# Minibinder variants against a Bacteroidales DUF2591 protein

The target is a DUF2591 domain-containing protein from Bacteroidales.

Target sequence: MTMTQEKIIAIAEENGWQVHIAGSGNDDKVILEFSKFTPYGQDFNFQAGMERGDIQTLIDGIIYFVDGFDPDSEAYLWLGPDGHGKNGAPYNMKDIVEDMEAAGDMVLDLCVAYQEANDDEEEQ

Starting binder: SDEYFQNSLYELVREYGADNGLSREQIEAILDELRAMFEAFEAEPDQSEAARERNRRLAILAAFARLREAIARLQ

All structures and binding effects described here are computed predictions, not measurements.

## Helices 1 and 3 opposite target Asp72, Tyr76 and Glu101

The first step is Arg68→Gln, on binder helix 3, where the arginine forms salt bridges with target Asp72 and Glu101. The edit pushes predicted binding sharply downward, so the starting design remains the current lead. The variant has no reliable placement on the target. Glutamine can hydrogen-bond, but these carboxylates probably need a positive charge between them.

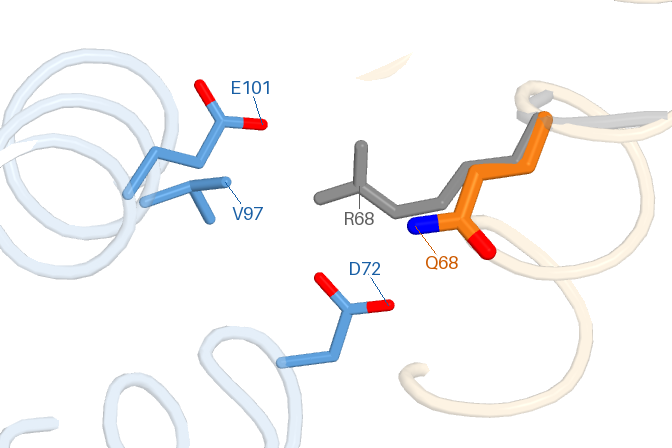
Arg68→Gln overlaid on the lead's pose, with the old side chain in gray, the new one in orange and target Asp72, Val97 and Glu101 in blue. Each close-up shows one of several predicted models, with close polar atoms joined by dashes; the description keeps to bonds found in a majority of the models.

Ile60→Asn changes a helix 3 residue that rests against target Tyr76. Modelled binding after the edit is much weaker, and no dependable complex emerges. A small polar amide is likely a poor substitute for hydrocarbon against an aromatic ring.

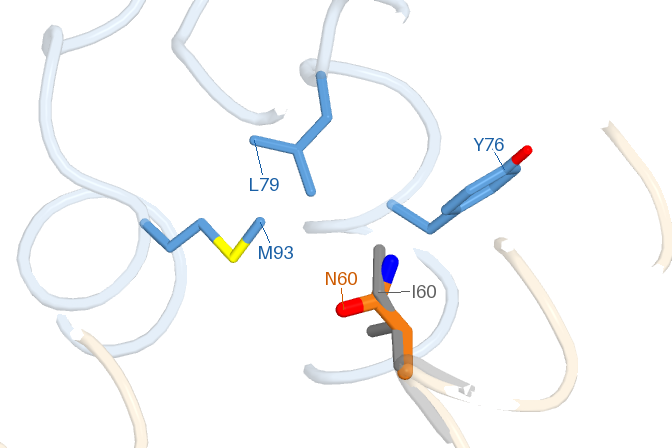
Ile60→Asn overlaid on the lead's pose, near target Tyr76, Leu79 and Met93.

On helix 1, Tyr16→Phe removes the hydroxyl from a residue that hydrogen-bonds to target Glu101. This lowers the binder's predicted affinity and leaves its docking uncertain. Since the ring is retained, the missing hydrogen bond is the likely cause.

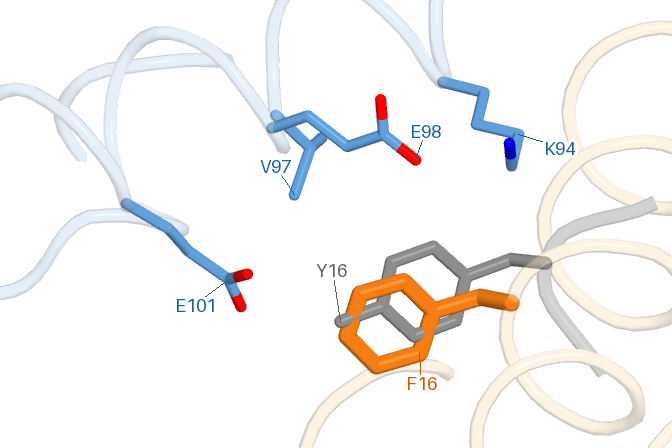
Tyr16→Phe beside target Lys94, Val97, Glu98 and Glu101.

Phe64→His alters a helix 3 ring that lies against target Asp72 and Val97. The swap drives computed binding far down, and the new contacts cannot be assigned with confidence. Histidine is smaller and more polar, so it probably covers the valine less well.

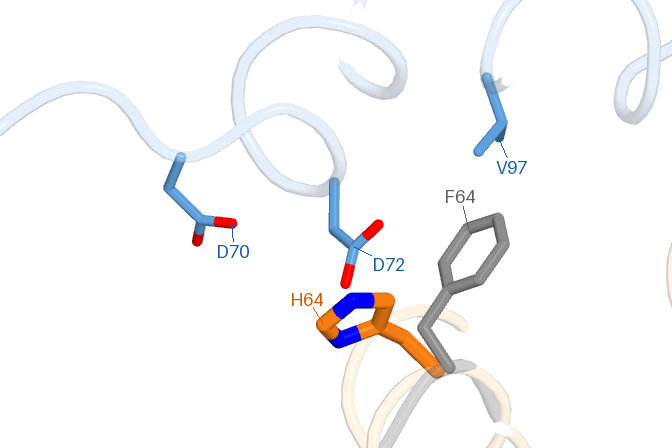
Phe64→His overlaid on the lead's pose, near target Asp70, Asp72 and Val97.

Arg68→Pro replaces the arginine that pairs with target Asp72 and Glu101. Binding is predicted to be much weaker, with no settled arrangement of the two proteins. Proline removes the charge and may also distort helix 3, because it lacks the backbone NH that residues within a helix use for hydrogen bonding.

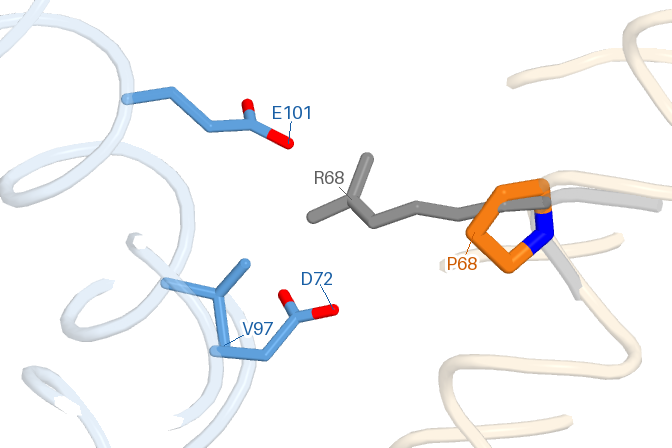
Arg68→Pro overlaid on the lead's pose, near target Asp72, Val97 and Glu101.

Tyr16→Glu puts an acid in place of the hydrogen-bond partner of target Glu101. The effect on this binder is a large drop in expected affinity. No trustworthy pose is available, but losing the ring and bringing negative charge toward target Glu98 and Glu101 would plausibly both hurt.

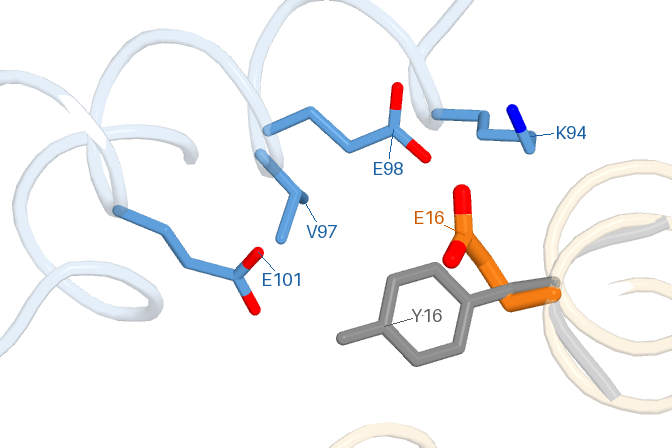
Tyr16→Glu overlaid on the lead's pose, near target Lys94, Val97, Glu98 and Glu101.

## Helix 1 and the edge of the interface

Phe5→Ser shrinks a binder residue that sits against Asp82 and Gly83 in a target loop. This pushes predicted binding steeply downward, and the binder's position becomes unclear. Glycine leaves the loop backbone accessible to a flat ring, and serine is probably too small to cover that surface.

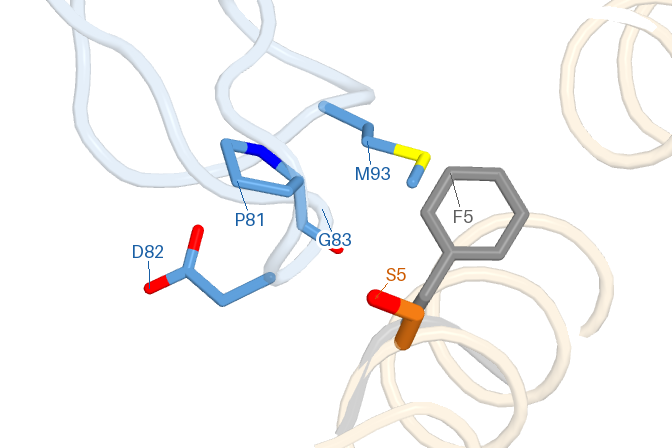
Phe5→Ser overlaid on the lead's pose, near target Pro81, Asp82, Gly83 and Met93.

Glu69→Gln neutralizes a helix 3 residue that has no consistent contact with the target. Computed binding afterward is about the same, and the edit is not kept. Gln69 finds no lasting partner either, which suggests that removing a negative charge away from the contact surface matters little.

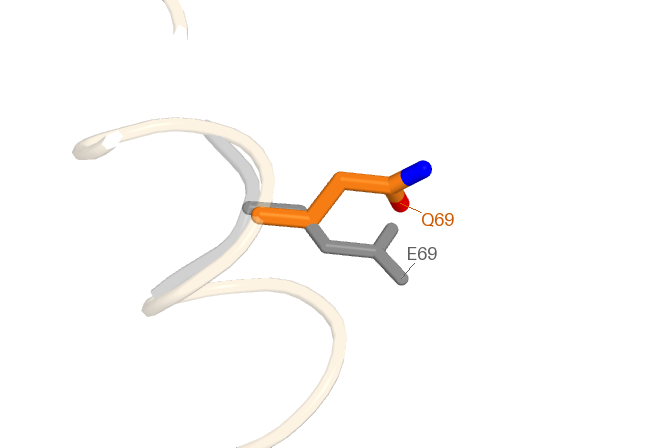
Glu69→Gln, with no target residue close enough to be drawn.

Tyr16→Lys offers target Glu101 a positive charge in place of the tyrosine's hydrogen bond. It lowers predicted affinity, and the complex is poorly defined. Opposite charge alone seems insufficient: a flexible lysine lacks the ring's shape and may be repelled by target Lys94.

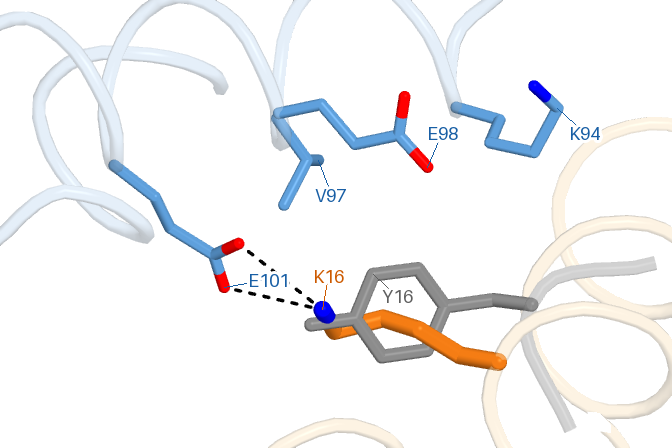
Tyr16→Lys beside target Lys94, Val97, Glu98 and Glu101.

Tyr4→Pro falls at the beginning of helix 1, where the tyrosine touches target Asp82. The edit sends modelled binding strongly upward, and this variant becomes the current lead. Pro4 touches the same aspartate, so its contacts do not explain the gain. Proline is often well tolerated in a helix's first turn, and its rigidity may steady this end of the binder against the loop.

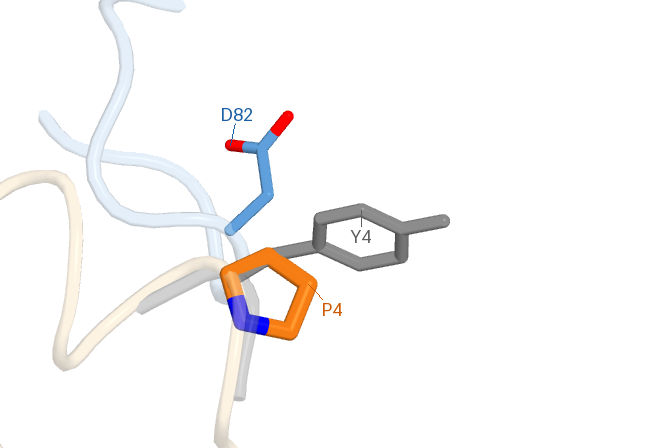
Tyr4→Pro next to target Asp82.

## Helix 3 along target Asp72 and Tyr76

With Pro4 in place, Arg68→Asn substitutes a short amide for the salt-bridge partner of target Asp72 and Glu101. Predicted binding after this step is much weaker, with no credible docked structure. As with glutamine and proline, the likely problem is the loss of positive charge.

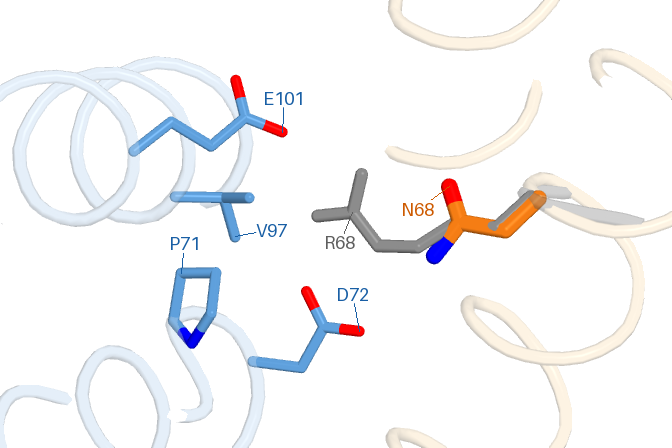
Arg68→Asn overlaid on the lead's pose, near target Pro71, Asp72, Val97 and Glu101.

Glu53→Met changes a binder residue whose backbone hydrogen-bonds to target Tyr76. It cuts computed affinity severely. Met53 only grazes the tyrosine, the hydrogen bond is gone, and binder Leu61 loses contact with target Asp72. Methionine has the same backbone atoms, so these losses may reflect a shift in how helix 3 sits.

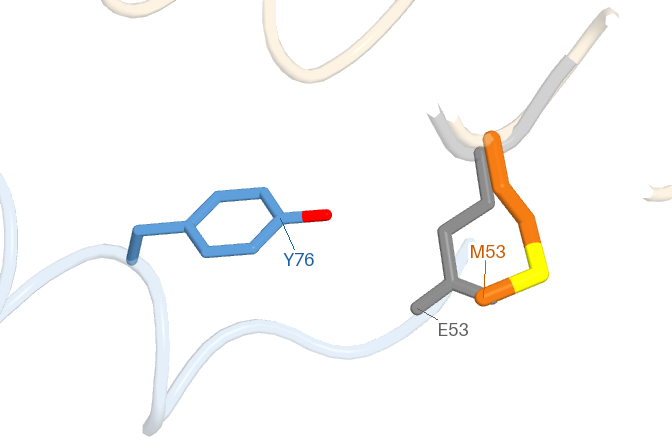
Glu53→Met next to target Tyr76.

Ile60→Phe enlarges a side chain that touches target Tyr76 and Met93 in the current lead. This moves predicted binding upward, and the edit is carried forward with Pro4. Phe60 keeps those partners and also reaches target Asp72, Leu79 and Val97. Elsewhere, binder Phe5 now meets target Tyr76, binder Glu53 hydrogen-bonds to that tyrosine, and binder Ser8 touches target Met93. The ring appears to fill a largely hydrophobic hollow better than isoleucine, which also fits the loss with the smaller, polar asparagine.

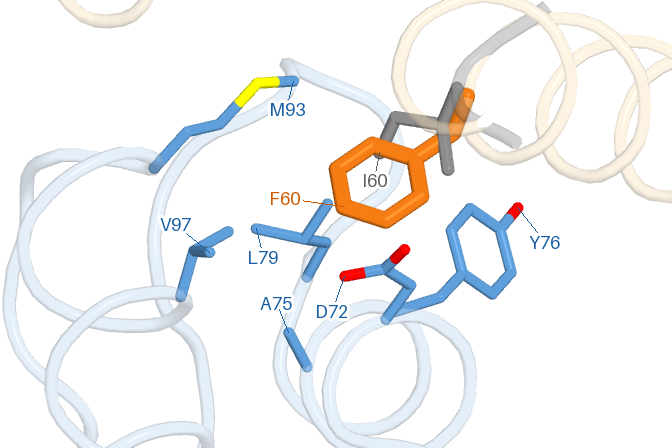
Ile60→Phe among target Asp72, Ala75, Tyr76, Leu79, Met93 and Val97.

One helical turn along, Phe64→Met replaces the ring lying against target Asp72 and Val97. Binding is predicted to be stronger, and Met64 joins Pro4 and Phe60 in the current lead. Its partners are unchanged, so the contacts alone give no reason. Methionine is nonpolar, unlike the histidine tried earlier, and its flexibility may let it fit more easily beside Phe60.

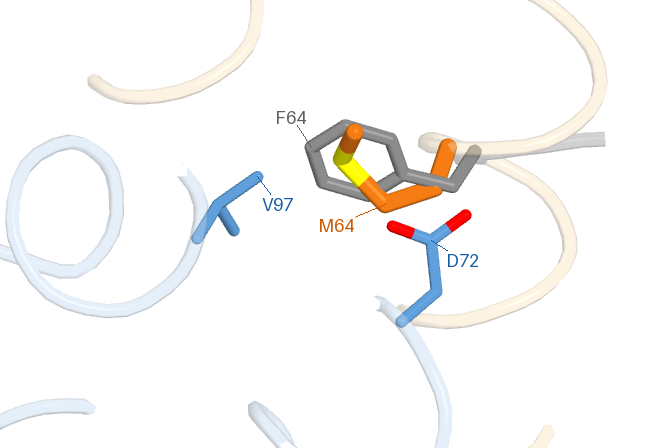
Phe64→Met against target Asp72 and Val97.

## Helix 1 along target Gly83 and Lys94

Asp19→Gln neutralizes a binder residue that leans on target Lys94 and forms a salt bridge with it, but also lies near the like charge of target Glu98. The edit leaves expected affinity essentially unchanged and is not kept. Gln19 still touches the lysine and hydrogen-bonds to it and to the glutamate. Those bonds and the relief of repulsion may roughly offset the lost salt bridge.

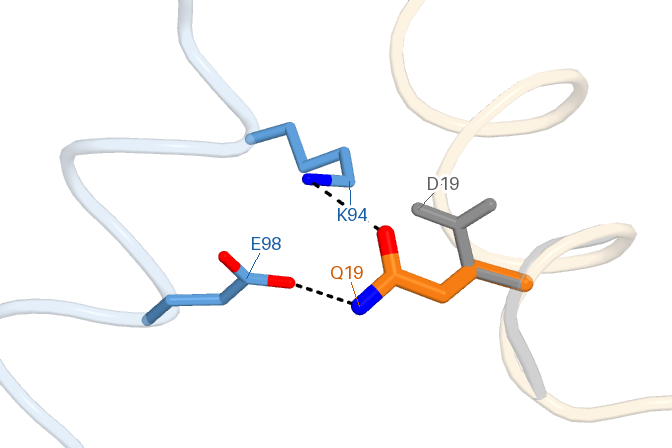
Asp19→Gln beside target Lys94 and Glu98.

Ser8→Glu lengthens a binder residue that hydrogen-bonds to the backbone of target Gly83 and nestles against that glycine and target Met93. This pushes computed binding neither way, so Ser8 stays. Glu8 keeps the packing and reaches target His84, while binder Leu12 picks up target Val97. However, the hydrogen bond to the glycine disappears, as does one between the backbones of binder Phe5 and target Asp82. The gains and losses seem to cancel.

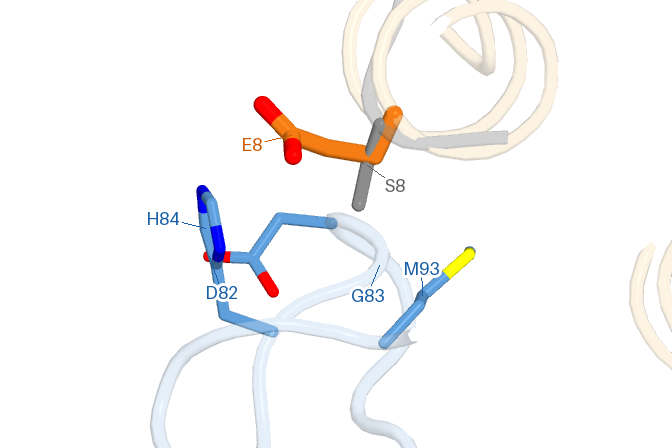
Ser8→Glu near target Asp82, Gly83, His84 and Met93.

Glu15→Ala trims a binder side chain that rests against target Lys94. Modelled binding afterward is much the same, and the current lead keeps Glu15. Alanine still touches the lysine, suggesting that the carboxylate contributes little here.

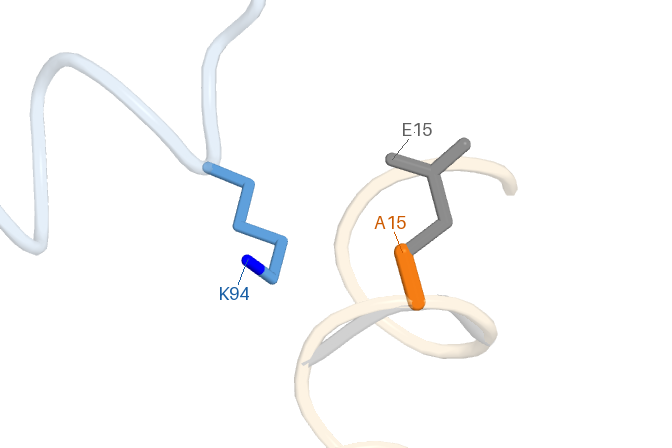
Glu15→Ala next to target Lys94.

## Helix 3 between target Asp72 and Glu101

Arg68→Lys changes the basic side chain that bridges target Asp72 and Glu101. It keeps predicted affinity about level, and Arg68 is retained. Lys68 forms the same salt bridges, and binder Leu12 gains contact with target Val97. Set against the large losses with neutral residues in earlier leads, this suggests that positive charge matters more than arginine's particular shape.

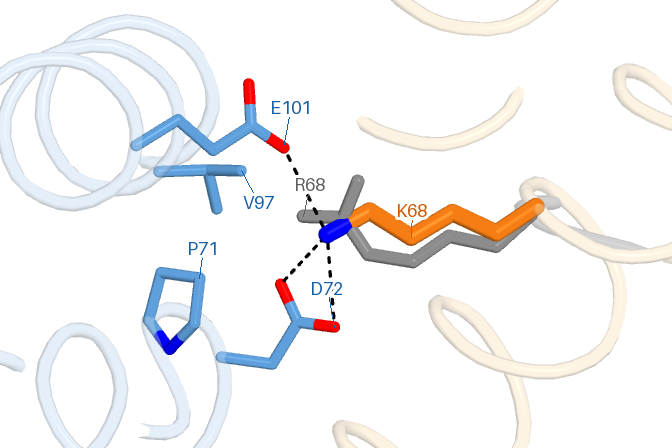
Arg68→Lys near target Pro71, Asp72, Val97 and Glu101.

## The whole interface

The best design overall carries Tyr4→Pro + Ile60→Phe + Phe64→Met. Its predicted binding is far stronger than that of the starting design, and its interface is modelled with confidence.

Final binder: SDEPFQNSLYELVREYGADNGLSREQIEAILDELRAMFEAFEAEPDQSEAARERNRRLAFLAAMARLREAIARLQ

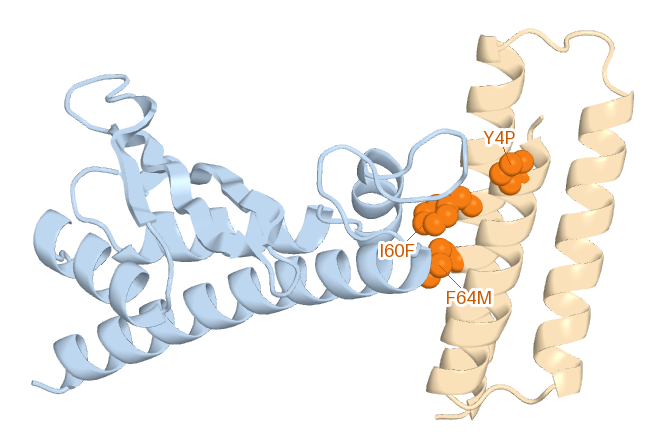
The final complex, with the target in pale blue, the binder in pale orange and the side chains of binder Pro4, Phe60 and Met64 as orange spheres.

On binder helix 3, the predictions favor a positive charge at position 68, either arginine or lysine, to pair with target Asp72 and Glu101. They prefer nonpolar side chains nearby: phenylalanine at 60 for the patch formed by target Tyr76, Leu79, Met93 and Val97, and methionine at 64, at least alongside Phe60. At position 53, next to target Tyr76, glutamate fares far better than methionine.

On binder helix 1, they favor proline at 4 and phenylalanine at 5 against the target loop around Asp82, and tyrosine at 16, whose hydroxyl can bond to target Glu101 while its ring lies against target Val97. Binder positions 8, 15, 19 and 69 each tolerate the one substitution tried, without a clear gain.

The predictions argue against neutralizing position 68, placing small or polar side chains at 5, 60 or 64, and replacing Tyr16 with either a plain ring or a charged residue.